Mutating a minibinder against mitochondrial glutaredoxin-2

The site on mitochondrial glutaredoxin-2 from Apocrita posed a problem of mixed chemistry. Tyrosine, proline and methionine side chains lay beside lysines, glutamines and acidic residues, so a binder had to cover nonpolar surface while compensating any polar groups it cut off from water.

Target sequence: MGSVSSTKRPIMPSTRDLVNELIAKDSIVIFSKTYCPYCTMAKKVFDSLKKTYTAVELDDREDAQEIQDVLGEITGARTVPRVFLNGECLGGGTDVKKLYENGELEKKF

Starting minibinder, 63 residues: DRVAFDARALLDALRDPRGRENAVETIQAWLENGKDAEDFGFTEEEAREYARIARRLLREVLR

Predicted complex (target, then binder):
Amino acid sequence: MGSVSSTKRPIMPSTRDLVNELIAKDSIVIFSKTYCPYCTMAKKVFDSLKKTYTAVELDDREDAQEIQDVLGEITGARTVPRVFLNGECLGGGTDVKKLYENGELEKKF
Amino acid sequence: DRVAFDARALLDALRDPRGRENAVETIQAWLENGKDAEDFGFTEEEAREYARIARRLLREVLR
């Protein structure tokens, strides 16, 4: 048997359903980890616009890696933050910051 | 202590290969946080502490 080791957990259909439900839960949803500085950057942008958001904190979830795998599948990047506005992925923290700085983010409200 | 709490969480994240990308990104952000410290929500003192921890992690954990 070749050099490939370790099994990857398949992405369960229920995880895809969960992620889709989480994305739809609020107008602004941020998949996040509490220690992550770029997650804080994204949150501060919405705070500056005085918009509420739901943060899905992945730090201690048993399914955190499966959620990130799904996010990778649907957005092209599995890292946090993954920021959604009305179901549309805005990208990560620096993407959200750029939209804020160039005035484009506020136009989406 | 916010910095201590975050350092423990980062060490825990480094133990899982699947969490490594975000953990490495965090270490680099802590190390080079100068112009971005305000965007990260760090006080000046916290920024220095985060940078010190990042340098220690590079020396002791990631070498």

All structures and effects on binding described here came from computed models of the complex and assessments of their interfaces, with nothing measured. Each mutant was compared with the parent, meaning the best design up to that point.

1. Asp6 to Met replaced a carboxylate in the binder's first helix, where it had packed on the target's Tyr35. The predicted verdict was strongly destabilizing for binding, and the parent was kept. The mutant could not be placed reliably on the target, which left no new contacts to inspect. Methionine is ordinarily a reasonable partner for an aromatic ring, so the local chemistry did not explain the result.

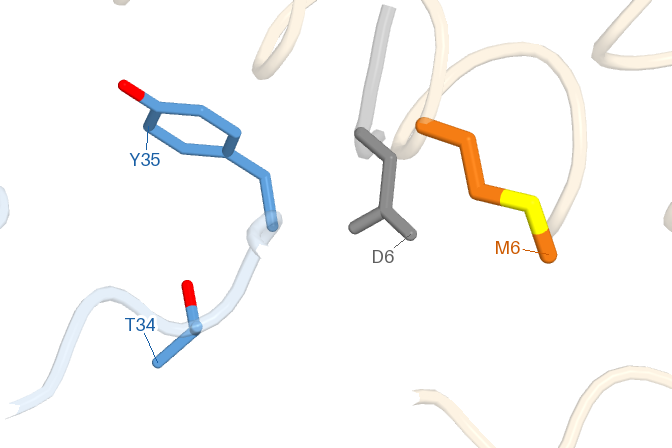
Asp6 to Met near target Thr34 and Tyr35, overlaid on the parent's pose, with the old side chain gray, the new one orange and target residues blue. Here and below, any dashes link polar atoms that lie close in one sampled model; the text goes by what most predictions agree on, which may be fewer bonds.

2. Ala13 to Val enlarged a first-helix residue that had only grazed the target's Tyr35. The computed effect was highly unfavorable for binding, and alanine stayed. No dependable arrangement of the complex emerged. Valine branches close to the backbone and suits a helix less well than alanine, so crowding or a disturbed helix may have been responsible.

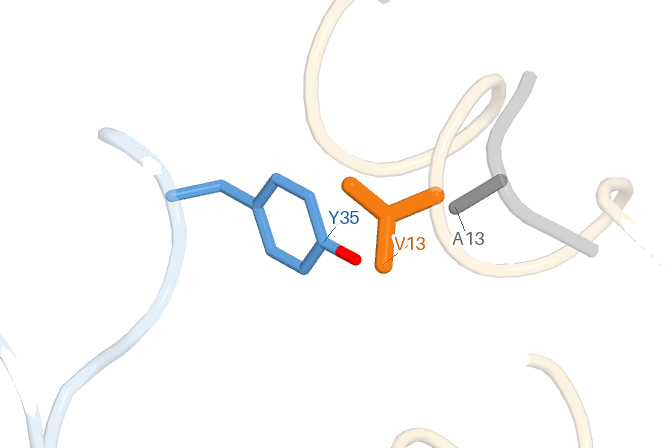
Ala13 to Val beside target Tyr35, overlaid on the parent's pose.

3. Ala9 to Gly, one helical turn earlier, removed a methyl group that had rested on the target's Tyr35. Predicted binding dropped sharply, and the mutation was set aside. The model gave no trustworthy docking. Glycine probably cost both a small nonpolar contact and some helix stability, since its flexible backbone is harder to hold in one conformation.

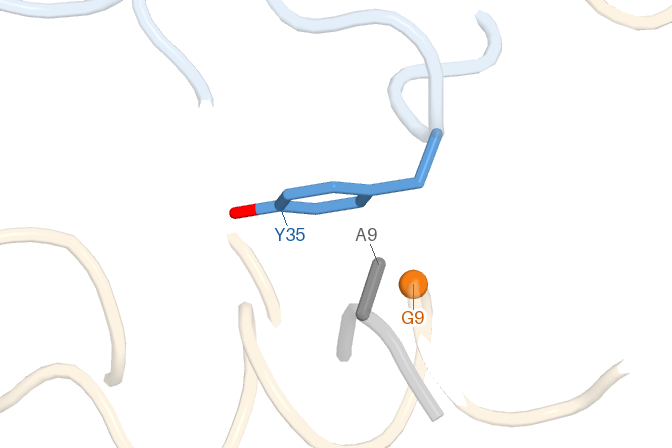
Ala9 to Gly beside target Tyr35, overlaid on the parent's pose.

4. Arg18 to Ala shortened a binder loop residue that had packed on the target's Gln65 and made a backbone hydrogen bond with its Arg78. This mutant was modelled as severely destabilizing for binding, so arginine remained. Its position on the target was uncertain. Alanine can still make backbone hydrogen bonds, which suggested that the missing feature was the reach or charge of the side chain.

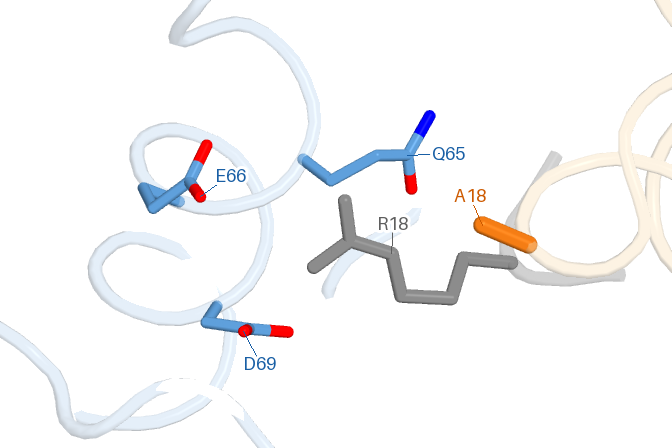
Arg18 to Ala near target Gln65, Glu66 and Asp69, overlaid on the parent's pose.

5. Thr26 to Ser altered the second helix where it lay against the target's Tyr35 and Pro37. The expected effect on binding was very unfavorable, and the parent stood. No convincing complex was obtained. Serine keeps the hydroxyl of threonine but lacks its methyl, so that small group was plausibly filling space against the tyrosine and proline rings.

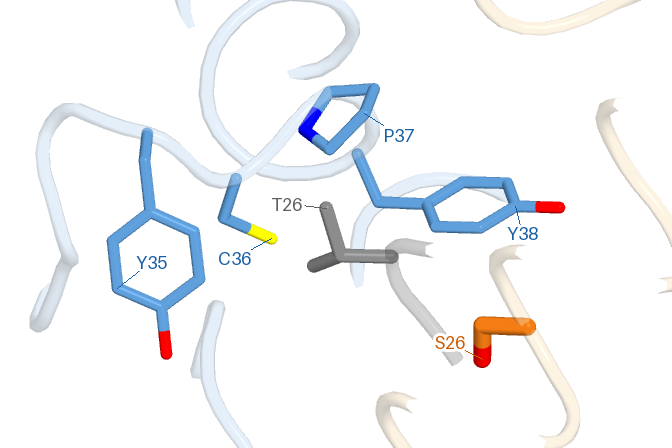
Thr26 to Ser with target Tyr35, Cys36, Pro37 and Tyr38, overlaid on the parent's pose.

6. Leu10 to Met exchanged one hydrophobic side chain for another at a first-helix position in marginal contact with the target's Tyr35. Modelled binding fell steeply, and leucine was retained. The mutant had no well-defined placement. Such a light contact hardly accounted for the loss, although leucine's shape may have mattered to the binder's own packing.

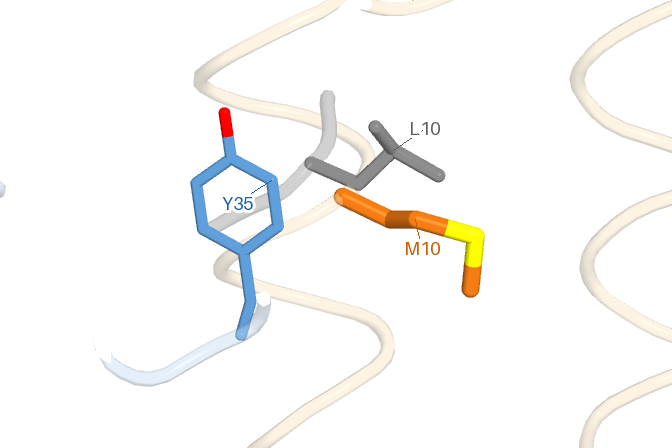
Leu10 to Met beside target Tyr35, overlaid on the parent's pose.

7. Phe40 to Ser took an aromatic ring from a binder loop, where it had covered the target's Pro37, Tyr38 and Met41. The computed verdict was heavily destabilizing for binding, and phenylalanine stayed. The resulting geometry was too uncertain to read contacts from. A small polar side chain presumably could not cover the largely nonpolar patch that the ring had occupied.

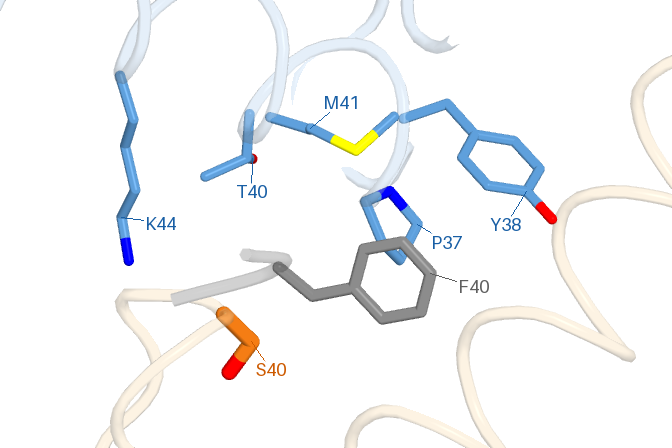
Phe40 to Ser with target Pro37, Tyr38, Thr40, Met41 and Lys44.

8. Phe5 to Arg put a positive charge on the first helix, in place of a ring that had just brushed the target's Thr34. The predicted effect was favorable for binding, and this mutant became the parent. Arg5 had no consistent contact with the target, but the binder's Arg18 gained a salt bridge to the target's Asp69. The benefit therefore appeared indirect. Arginine may have suited a water-exposed edge better than phenylalanine, or allowed the binder to sit a little differently.

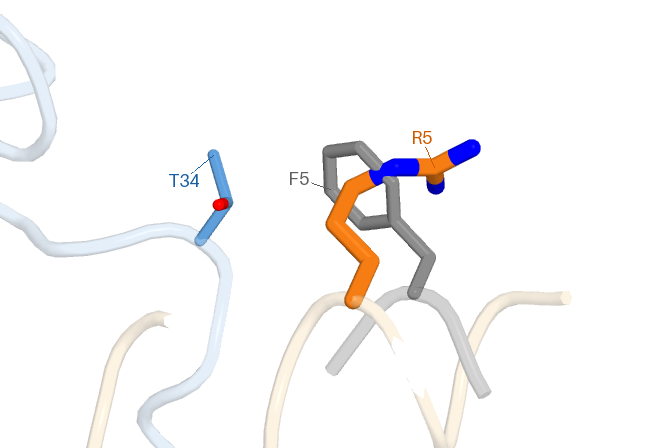
Phe5 to Arg near target Thr34.

9. Asp6 to Asn, made next to the new Arg5, removed the charge from the residue lying on the target's Tyr35 while nearly preserving its shape. Computed binding dropped a long way, and the mutation was not kept. No reliable pose was found. Both replacements tried so far had been uncharged, hinting that the carboxylate helped these particular parents, though its contact with tyrosine did not show how.

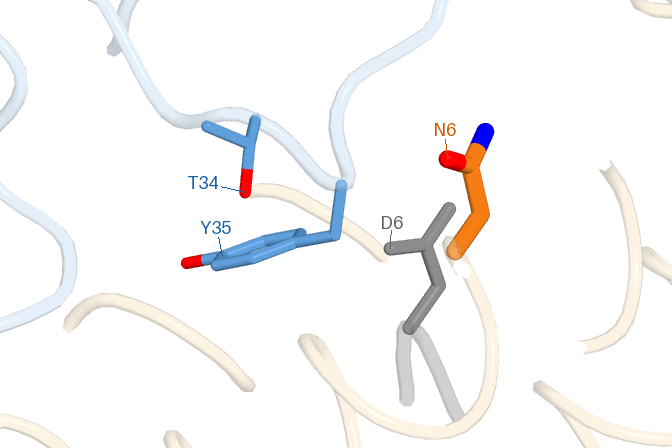
Asp6 to Asn near target Thr34 and Tyr35.

10. Asn22 to Ser shortened a second-helix residue that had hydrogen bonded to the target's Gln68 and Val80 backbone while packing on its Thr79 and Val80. The model's verdict was destabilizing for binding, so the parent was unchanged. Ser22 made only glancing contact with the target's Lys33, Tyr35 and Gln68, and the salt bridge from binder Arg18 to target Asp69 disappeared. Serine was probably too short to reach the same polar partners.

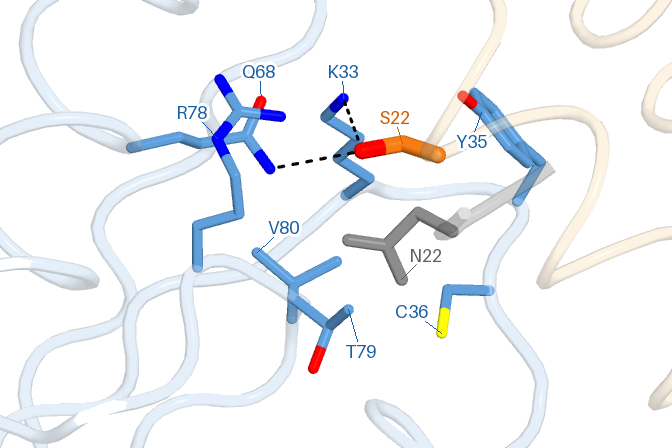
Asn22 to Ser among target residues including Lys33, Tyr35, Gln68, Thr79 and Val80.

11. Gly19 to Gln added a side chain to a binder loop position that had skimmed the target's Gln65 and Arg78. The modelled effect was about neutral for binding, and glycine was carried on. Gln19 lightly touched the target's Lys33, Tyr35 and Gln65. There seemed to be room for a larger residue, but glutamine found no firm interaction there.

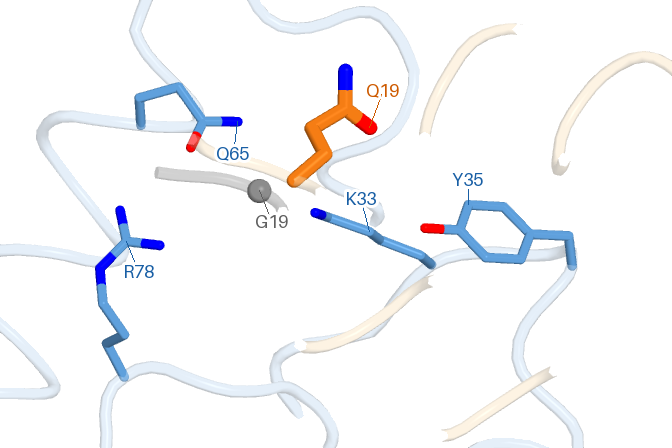
Gly19 to Gln with target Lys33, Tyr35, Gln65 and Arg78.

12. Arg18 to Tyr replaced the loop residue that now bridged to the target's Asp69 and packed on its Gln65. The arginine also made a backbone hydrogen bond with the target's Arg78, whose like charge lay close by. Predicted binding dropped, and arginine was kept. Tyr18 retained only the packing on Gln65. Any relief of charge repulsion was apparently outweighed by the lost polar contacts, which fitted the alanine result in favoring a long, positive side chain.

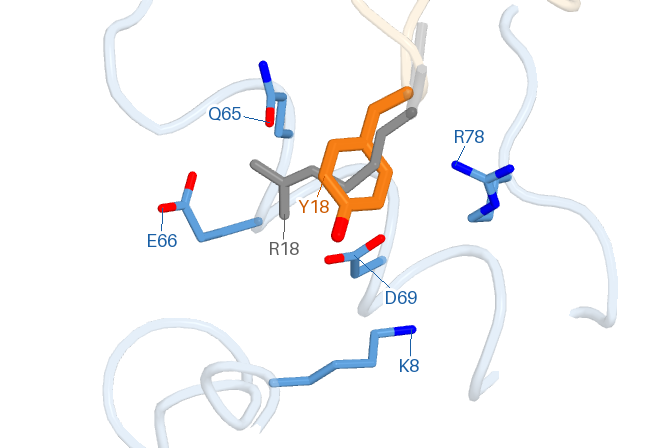
Arg18 to Tyr with target Lys8, Gln65, Glu66, Asp69 and Arg78.

13. Glu38 to Asp trimmed one methylene from a binder loop residue in faint contact with the target's Lys44. The computed verdict was essentially neutral for binding, and the parent stayed. Asp38 touched Lys44 just as faintly. With the charge preserved and little packing at stake, side-chain length probably mattered little.

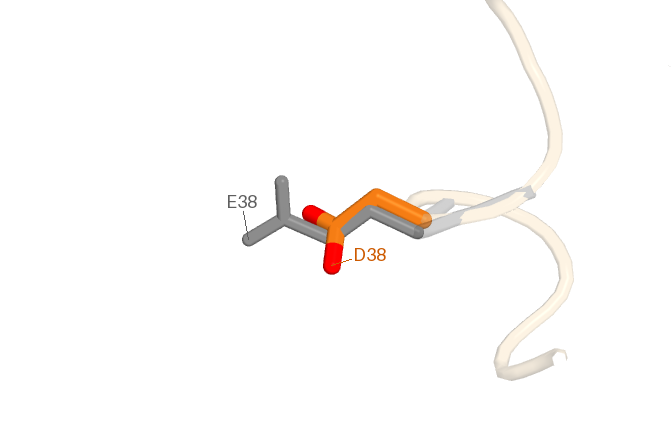
Glu38 to Asp, with no target residue near enough to be drawn.

14. Glu21 to Lys reversed a charge on the second helix, where glutamate had leaned on the target's Thr79. The predicted effect was strongly unfavorable for binding, and the mutation was discarded. The model could not settle on a bound arrangement. One possible cause was repulsion, since the added positive charge would have been near the target's Arg78 and the binder's own Arg18.

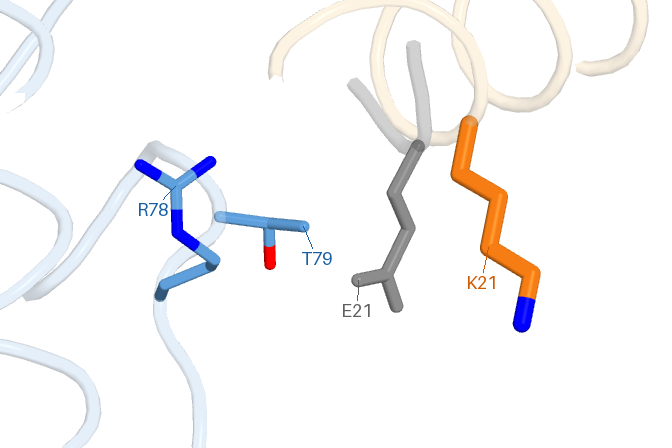
Glu21 to Lys near target Arg78 and Thr79, overlaid on the parent's pose.

15. Trp30 to Glu substituted an acid for a large second-helix aromatic that had only slight contact with the target's Tyr35 and Pro37. Expected binding fell drastically, and tryptophan remained. No credible docking resulted. The ring may have supported the binder's fold, and a carboxylate beside nonpolar target surface would be costly to strip of water. As with Leu10, a light contact did not mean a position was free to change.

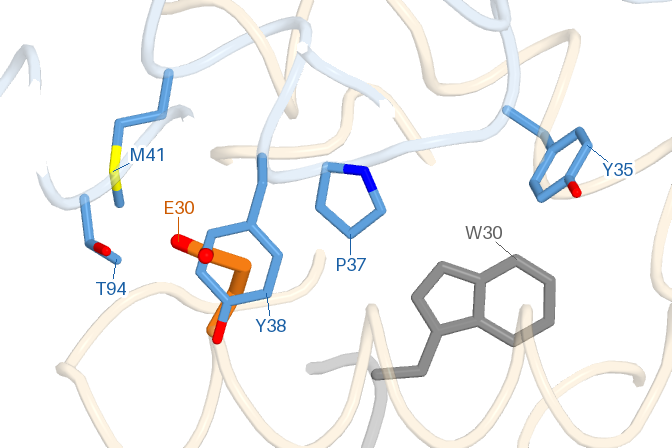
Trp30 to Glu near target Tyr35, Pro37, Tyr38 and Met41, overlaid on the parent's pose.

16. Asn22 to Glu placed a longer, charged side chain where asparagine had hydrogen bonded to the target's Gln68 and Val80 backbone and rested against its Thr79 and Val80. The predicted verdict was stabilizing for binding, and Glu22 joined Arg5 in the parent. Glutamate preserved those hydrogen bonds and the Thr79 contact. It no longer packed on Val80, but lay against the target's Lys33 and formed a salt bridge with it. Taken with the serine mutant, this suggested that the position needed enough reach for its polar partners and benefited from a charge complementary to the lysine.

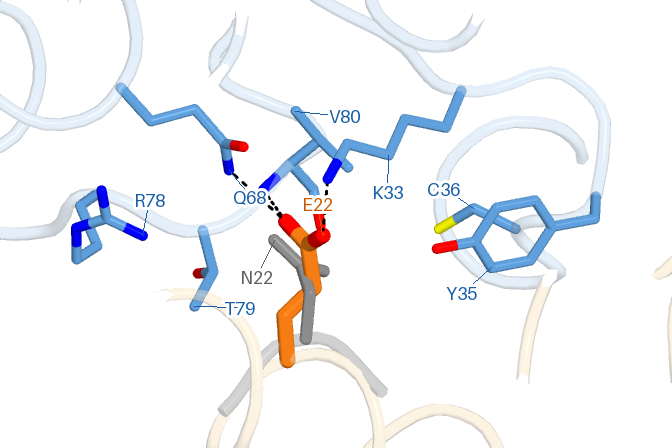
Asn22 to Glu among target residues including Lys33, Gln68, Thr79 and Val80.

17. Phe40 to Tyr added a hydroxyl to the loop ring seated on the target's Pro37, Tyr38 and Met41. The computed effect was very unfavorable for binding, so phenylalanine was retained. Tyr40 packed on the same residues, and the contacts alone did not explain the loss. The hydroxyl may have been partly buried without a partner, or may have nudged the ring out of its best fit. Both serine and tyrosine pointed toward a preference for a wholly nonpolar ring.

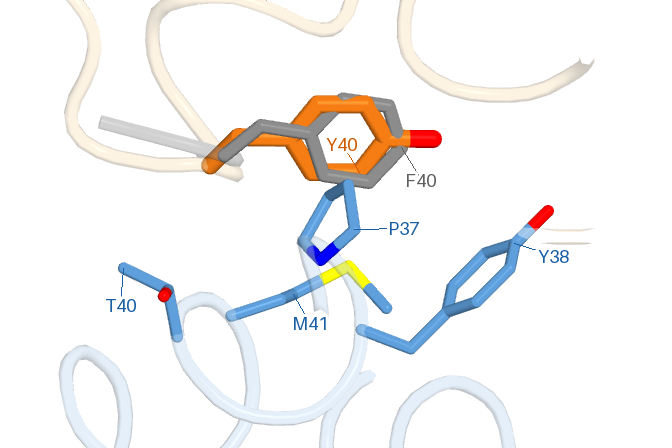
Phe40 to Tyr with target Pro37, Tyr38, Thr40 and Met41.

18. Asp6 to Met again replaced the first-helix aspartate resting on the target's Tyr35, this time in a parent carrying Arg5 and Glu22. Predicted binding rose greatly, and the mutant became the parent. Met6 packed on the target's Tyr35 and Thr40. Along the same helix, Ala9 gained packing on target Thr34, while Leu10 and Ala13 settled onto Tyr35. In exchange, binder Arg18 lost its backbone hydrogen bond with target Arg78, and binder Glu22 lost its packing on target Thr79 and its bond to the Val80 backbone. The binder seemed to have shifted toward closer nonpolar contact along its first helix. Because the same mutation had been strongly disfavored in the starting design, its value depended on the background. Arg5, Glu22 or both may have made the shift possible, but these mutants did not fully separate their roles.

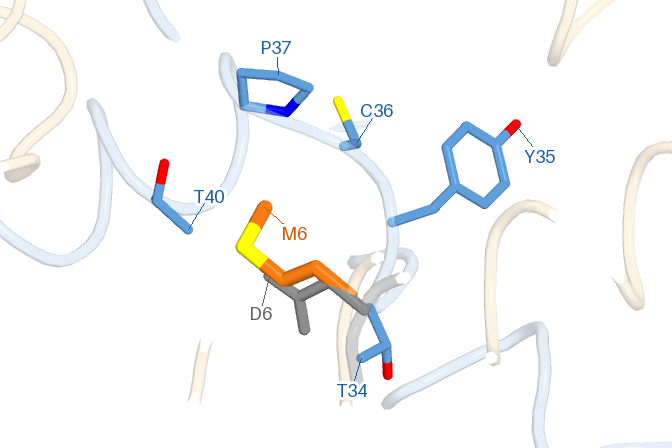
Asp6 to Met with target Thr34, Tyr35, Cys36, Pro37 and Thr40, the old binder overlaid on the new pose.

The best design overall combined Phe5 to Arg, Asp6 to Met and Asn22 to Glu. It was predicted to bind far better than the starting design, and its interface was modelled with confidence.

Final sequence: DRVARMARALLDALRDPRGREEAVETIQAWLENGKDAEDFGFTEEEAREYARIARRLLREVLR

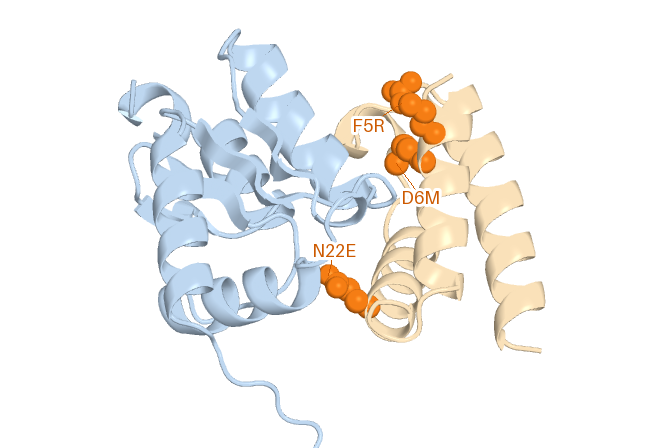
The whole final complex, with the target pale blue, the binder pale orange and the changed side chains Arg5, Met6 and Glu22 as orange spheres.

The predictions favored a binder that closely covered the target's Tyr35, Pro37 and Tyr38. In the final model, the binder's Met6, Ala9, Leu10, Ala13, Ala23 and Thr26 surrounded Tyr35, and its Tyr50 hydrogen bonded to that residue's backbone. Binder Ile27, Trp30, Phe40, Phe42 and Tyr50 gathered around Pro37, with Trp30 also reaching target Tyr38 and Phe40 reaching both Tyr38 and Met41. Shape appeared to matter as much as hydrophobicity. The preferred binder residues were alanine at 9 and 13, leucine at 10, threonine at 26, tryptophan at 30 and phenylalanine at 40, with methionine at 6 favored only in the parent that carried Arg5 and Glu22.

Around that patch, the models favored complementary charges with enough reach. Binder Glu22 paired with target Lys33 and hydrogen bonded to Gln68, and binder Asp39 paired with target Lys97. Binder Arg18 lay on target Gln65 and found an acidic partner, Glu62 in the final model and Asp69 earlier. Binder positions 19 and 38 tolerated the one substitution tried at each. The predictions argued against shortening the side chains at 18 and 22, reversing the charge at 21, adding polarity at 30 or 40, and assuming that a conservative swap near the target's Tyr35 would be harmless.